Biochemist: The target is the PH domain of anillin-like protein 1 from Caenorhabditis elegans.

Target sequence: DITYHGFLSMYQRTGEGLGSWTRYWCALENGEMKFWKQPEDEGTKGYTALMDLSTCCRSEGASVVEDICPFPNSFHIDVWAPKMDTSDPRGIERLRVMLAADTAQDLQTWLSLINSTSK

Starting nanobody, numbered sequentially along the chain: QVQLVESGGGLVQAGGSLRLSCAASGNISGILALGWYRQTPGSQRELVATIDRVVLGLAGNTNYVDSVKGRFTISGDNAKNTVYLQMSSLKPEDTAVYYCNLLKLDVRRPDGYDYWGQGTQVTVSS

The two are predicted to dock like this:
């Protein structure tokens, strides 16, 4: 039961160096954002990434803050995530996921939908 | 509220392979991580491998204890809430009861909440 879909870019780091933006086809469905490399893959392949909005920190949801989101049409979502630390495998930490829409209109649409879903 | 069903254990000769499976059902929203632990009699449960559920599919979303790196692979089924542990090049010291673990966010407990399977025996004969 898909609520919405469209392109979103995700900032991804590959180690300690500078990251890069990868553009995905994203569907919002049942509180989950599922990502595919291209639109044709939706419905024919499993998603390549997933973000579960039920893990969002607090009621803030998706936010635009100039100091945090300096790129055009960008926003962030903070989620609780596991530390991935074998010495503390049940530890959790705040993870900031940075995303960017193709246009300002798309940005406003995504903000509205994500924030109405993550409450 | 969440049930974990494990399968795939058994007896295998050293050098052999096994694949463990764990299916999660029930109220599965807010899953942060899934993983495998193991335990021998007289010892505490030890981590084997974990996989991050929150942002699945990204590089670096798995972690392994050093003793199994290169031999064990944890993976998930994107269409199901199922986690697998592919165990290769098994050694007698891998003999243990293996438990599936699920860490779920609980808004009343900021450190989350653990769910455990009943365990499946893996025995590696020399």

Structural biologist: All structures and effects discussed here come from computation, not from experimental measurement.

Biochemist: What do the binder replacements V54I and L103F do together?

Structural biologist: They are predicted to be neutral. In CDR2, I54 settles against target V79, which valine only grazes, and in CDR3, F103 keeps target R90 and adds I92. Binder P110 gains target W80, but binder A33 and L58 lose their packing, and N63 loses its hydrogen bond to target M84. Gains and losses may cancel, and the starting sequence remains the working design.

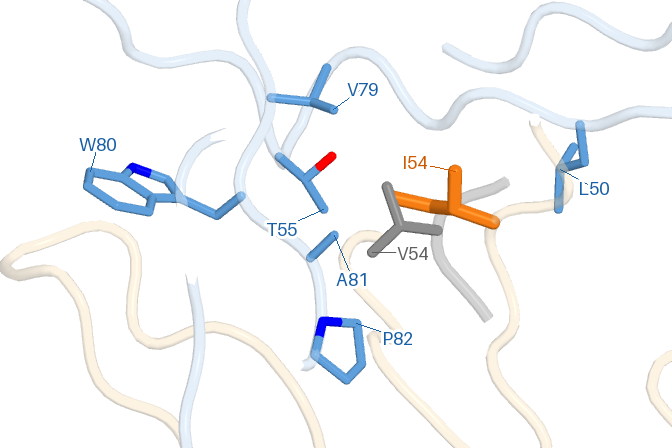
V54I is shown near target V79, W80 and P82, with the old side chain gray, the new one orange and target residues blue. These views use one predicted model apiece and draw its polar contacts as dashes; the discussion ignores those that don't recur across predictions.

Biochemist: What about L56S in CDR2?

Structural biologist: This mutant is a poorer predicted binder and is set aside. Leucine only brushes target L50, and with serine the model cannot place the binder reliably. Losing hydrophobic bulk may matter, though so faint a contact explains little.

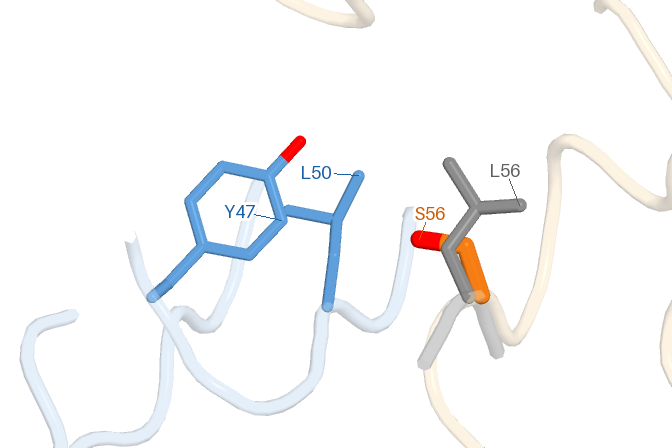
L56S is shown with target Y47 and L50.

Biochemist: And L105E in CDR3?

Structural biologist: It is expected to reduce affinity, so leucine stays. L105 rests against target T55 and W80, and a charged carboxylate probably suits that largely nonpolar surface badly. The mutant's pose is too uncertain to show new contacts.

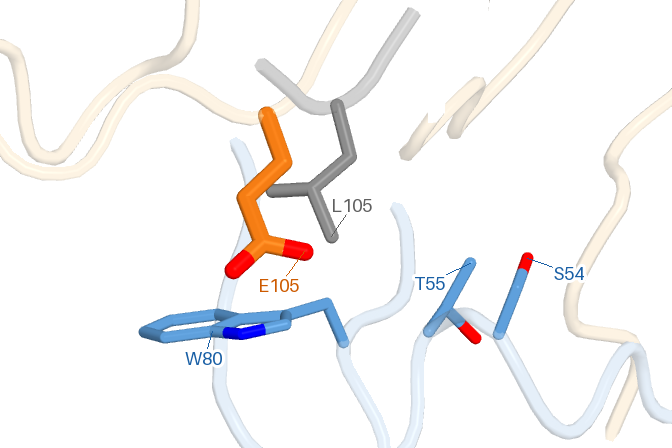
L105E is shown with target S54, T55 and W80.

Biochemist: How does T50E in CDR2 fare?

Structural biologist: It comes out behind in the prediction and is dropped. Threonine lies at the edge of target M84, while glutamate yields no dependable pose. A longer, charged side chain may be hard to accommodate beside that methionine.

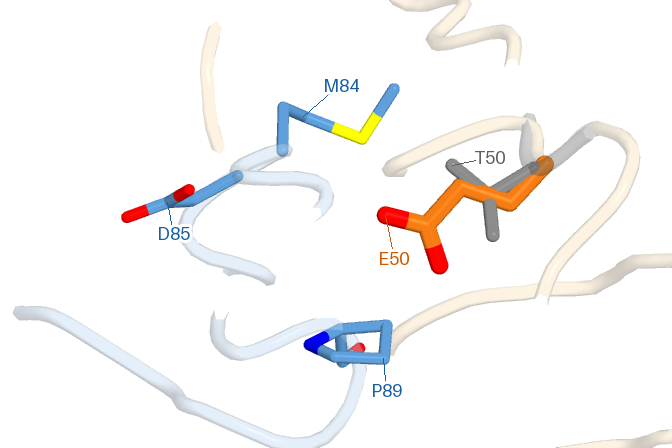
T50E, overlaid on the earlier design's pose, is shown with target M84, D85 and P89.

Biochemist: What happens with L32Y and L56V?

Structural biologist: The pair is predicted to be deleterious, and neither is kept. L32 in CDR1 lies against target T55 and W80, and L56 skims target L50. Tyrosine could crowd the first site or valine fall short at the second, but the placement is uncertain and the effects cannot be separated.

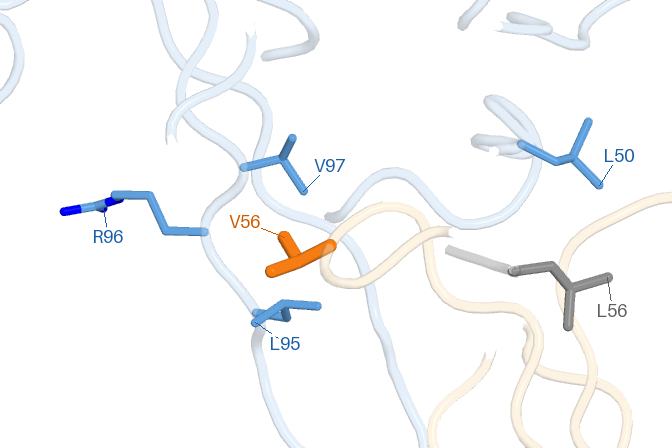
L56V, overlaid on the earlier design's pose, is shown with target L50, L95 and V97.

Biochemist: And I51P with G57S, both in CDR2?

Structural biologist: By the model, this mutant is less likely to bind, so the working design stands. I51 and G57 make only glancing contact with target M84 and T48, respectively, and the mutant has no trustworthy pose. Introducing proline and removing glycine both restrict the backbone, so either might distort the loop.

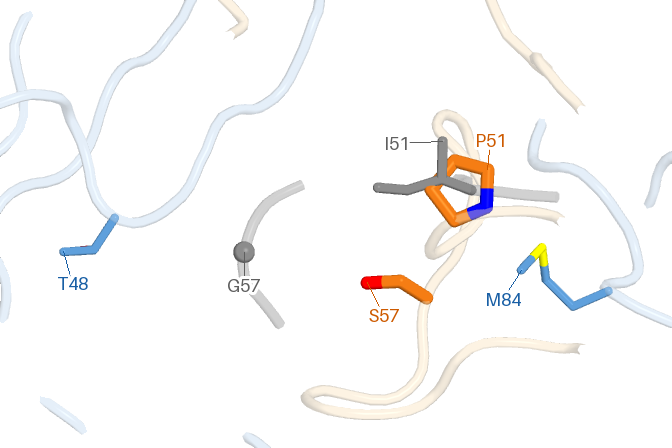
G57S and I51P, overlaid on the earlier design's pose, are shown with target T48 and M84.

Biochemist: What does V54K do?

Structural biologist: It is expected to reduce affinity and is discarded. Valine sits loosely among target L50, T55, V79, W80 and P82, whereas lysine leaves the pose unresolved. Burying a positive charge in these mostly nonpolar surroundings is plausibly costly.

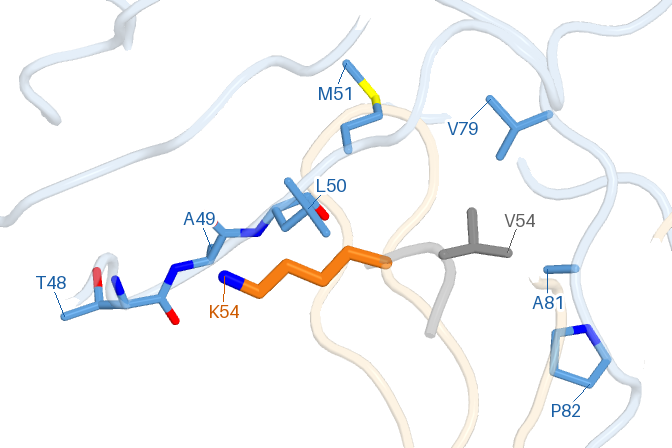
V54K, overlaid on the earlier design's pose, is shown with target L50, M51, V79 and P82.

Biochemist: What about L32A?

Structural biologist: Alanine makes a poorer predicted binder, so L32 stays. No reliable pose emerges, but a methyl group probably cannot cover target T55 and W80 as leucine does. Together with the tyrosine mutant, this hints that a medium-sized hydrophobic side chain fits best.

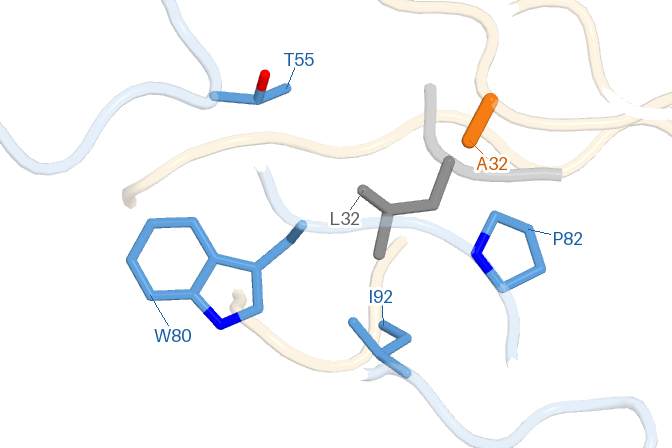
L32A is shown with target T55, W80 and P82.

Biochemist: And V55T with L103I?

Structural biologist: They come out behind in the prediction and are not carried forward. Binder V55 lightly touches target L50, and L103 leans on target R90. Threonine adds polarity beside a leucine, and isoleucine moves a branch nearer the backbone. Either could hurt, and the mutant's binding geometry is unclear.

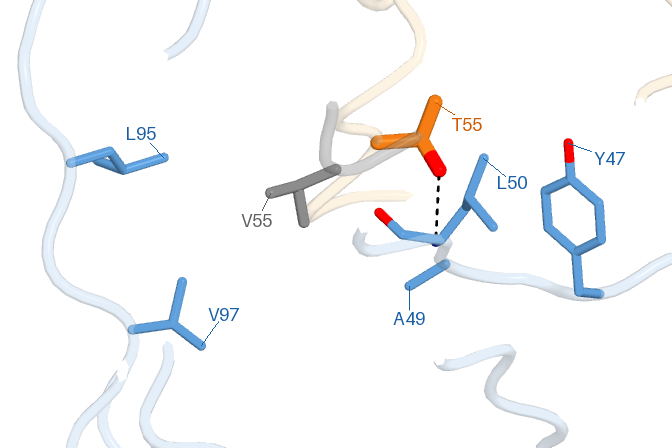
V55T is shown with target L50, L95 and V97.

Biochemist: How about G30N in CDR1?

Structural biologist: It is predicted to be deleterious, and glycine is retained. The backbone of G30 hydrogen-bonds to target D52 and S54. Asparagine gives no convincing pose, perhaps because such a close approach leaves little room for a side chain.

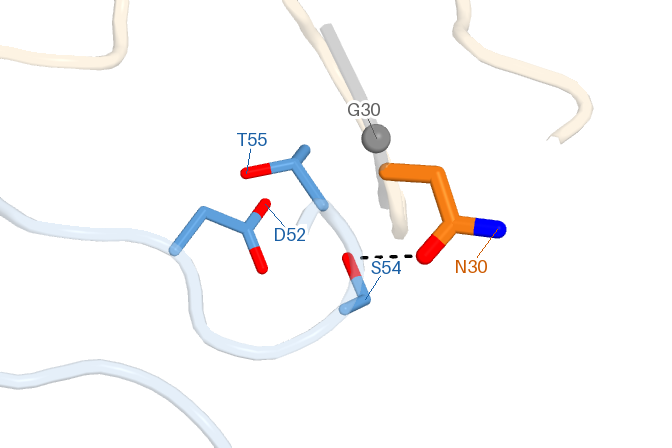
G30N is shown with target D52, S54 and T55.

Biochemist: What does G112A do in CDR3?

Structural biologist: It is predicted to be beneficial, and this mutant becomes the working design. Glycine has no consistent target contact, while alanine just reaches target R90 and I92. Binder P110 also gains target W80, although binder L58 loses target Q12. Alanine's own contacts are faint, so it may help by steadying the loop.

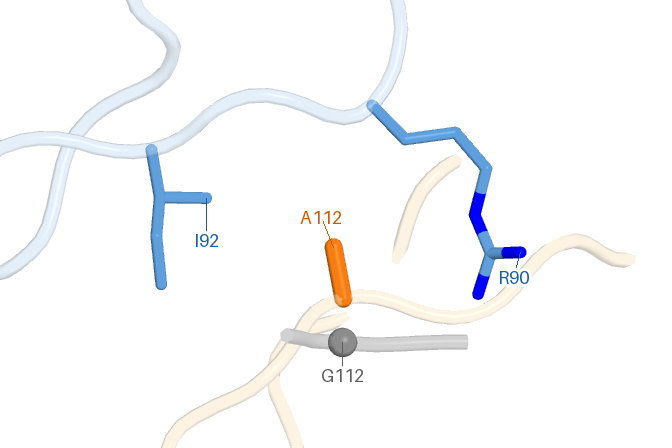
G112A is shown with target R90 and I92.

Biochemist: And A33L in CDR1?

Structural biologist: This is a much poorer predicted binder, so alanine stays. Leucine presses on target P82, which alanine only grazes in the working design. Binder L32 gains target T55, while framework L47 loses target T86. Those contacts do not explain so large a drop, though the extra bulk may strain the fit.

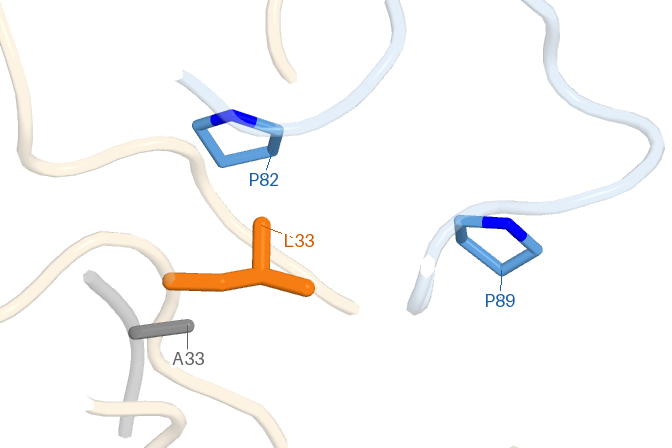
A33L is shown with target P82 and P89.

Biochemist: What about the binder's D52L, in CDR2?

Structural biologist: It comes out level in the prediction and is not adopted. Aspartate and leucine both lie against target P82 and M84, suggesting that the charge is dispensable. Binder R53 gains packing with target L50, while binder L47 loses target T86.

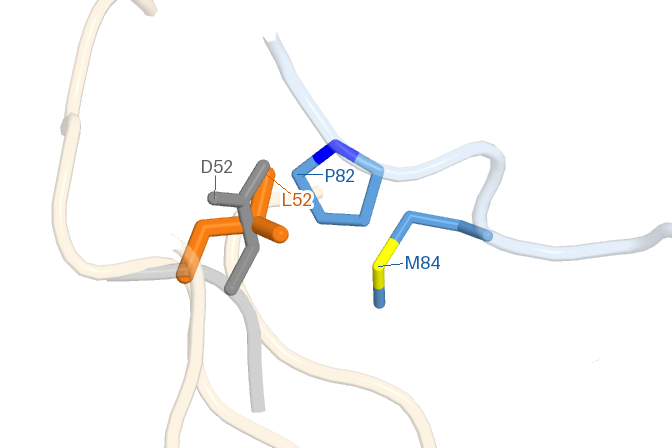
Binder D52L is shown with target P82 and M84.

Biochemist: How do S29R and V55L fare together?

Structural biologist: They are expected to enhance affinity, and both join G112A in the working design. In CDR1, serine merely skirts target D52 and S54, whereas arginine forms a salt bridge with that aspartate, rests on target G31 and hydrogen-bonds to the backbone of target N30 and G31. Binder position 55 trades a faint contact with target L50 for hydrophobic packing against target M51, L95 and V97. Both changes look complementary, so neither can take the credit alone.

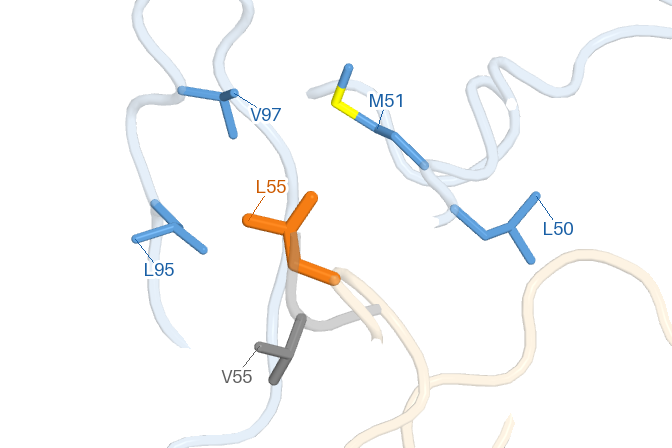
V55L is shown with target M51, L95 and V97.

Biochemist: What happens with V54Q?

Structural biologist: This mutant is a better predicted binder and becomes the working design. Valine now lies against target A81 and P82. Glutamine instead packs against target L50, makes a backbone-to-backbone hydrogen bond with it, and hydrogen-bonds to the backbone of target D52. Binder L56 takes over target M51 from L55, framework N78 gains a hydrogen bond to target Y47, and binder L32 loses target A81. A neutral amide may satisfy backbone groups that isoleucine cannot, without the charge that lysine brings.

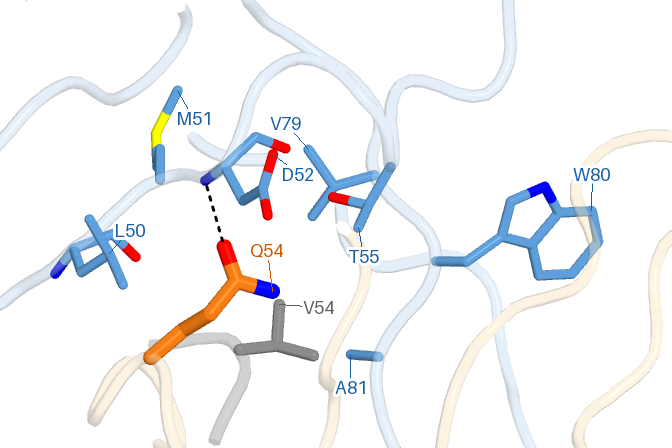
V54Q is shown with target L50, M51 and D52.

Biochemist: And R29Q with D114Y?

Structural biologist: This mutant is far less likely to bind, by the model, and neither replacement is kept. Glutamine only brushes target N30, D52 and S54, giving up arginine's salt bridge and hydrogen bond. In CDR3, tyrosine lies against target P89 and R90 but cannot form aspartate's salt bridge to R90. Binder A112 also loses a backbone hydrogen bond to R90, while binder L32 and L58 gain target T55 and T14. The lost charge pairs probably outweigh the added packing, though their separate shares are unknown.

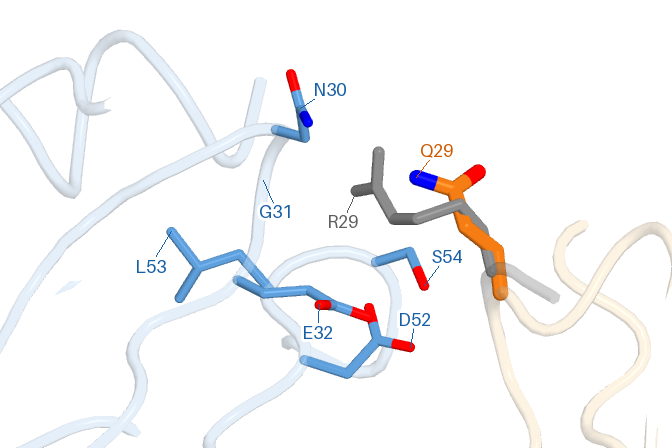
R29Q is shown with target N30, G31, D52 and S54.

Biochemist: Which design is best overall?

Structural biologist: The one carrying S29R, V54Q, V55L and G112A. It is a far better predicted binder than the start, and its interface is modelled with confidence.

Final sequence: QVQLVESGGGLVQAGGSLRLSCAASGNIRGILALGWYRQTPGSQRELVATIDRQLLGLAGNTNYVDSVKGRFTISGDNAKNTVYLQMSSLKPEDTAVYYCNLLKLDVRRPDAYDYWGQGTQVTVSS

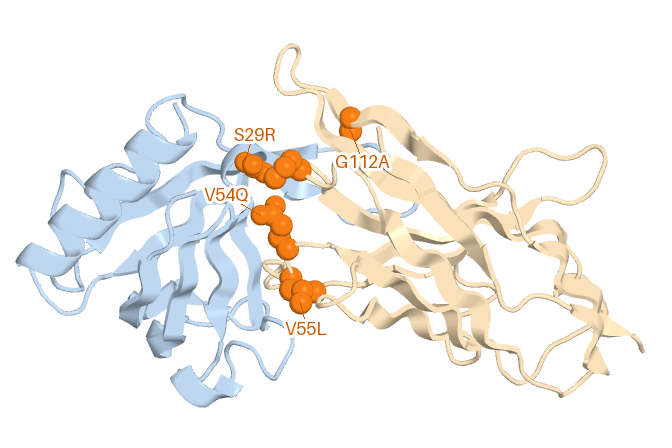
The final complex is shown with the target pale blue, the binder pale orange and the side chains that differ from the start as orange spheres.

Biochemist: What does this target want from a binder?

Structural biologist: The predictions favor complementary charges: binder R29 against target D52, R53 against target E32 and D52, and D114 against target R90. They also favor hydrogen bonding, with binder G30 close to target D52 and S54, a neutral Q54 along the backbone of target L50 and D52, and framework N63 and N78 at the backbone of target M84 and Y47.

Leucines supply much of the modelled packing: binder L105 on target T55 and W80, L32 on P82, L55 on Y47, L56 on M51 and L95, and L103 on R90. Alanine suits binder positions 33 and 112, while binder position 52 accepts aspartate or leucine.

The predictions argue against glutamate at binder 50 or 105, lysine at 54, shrinking L32 or L56, enlarging G30 or A33, and giving up the salt bridges of R29 and D114 together.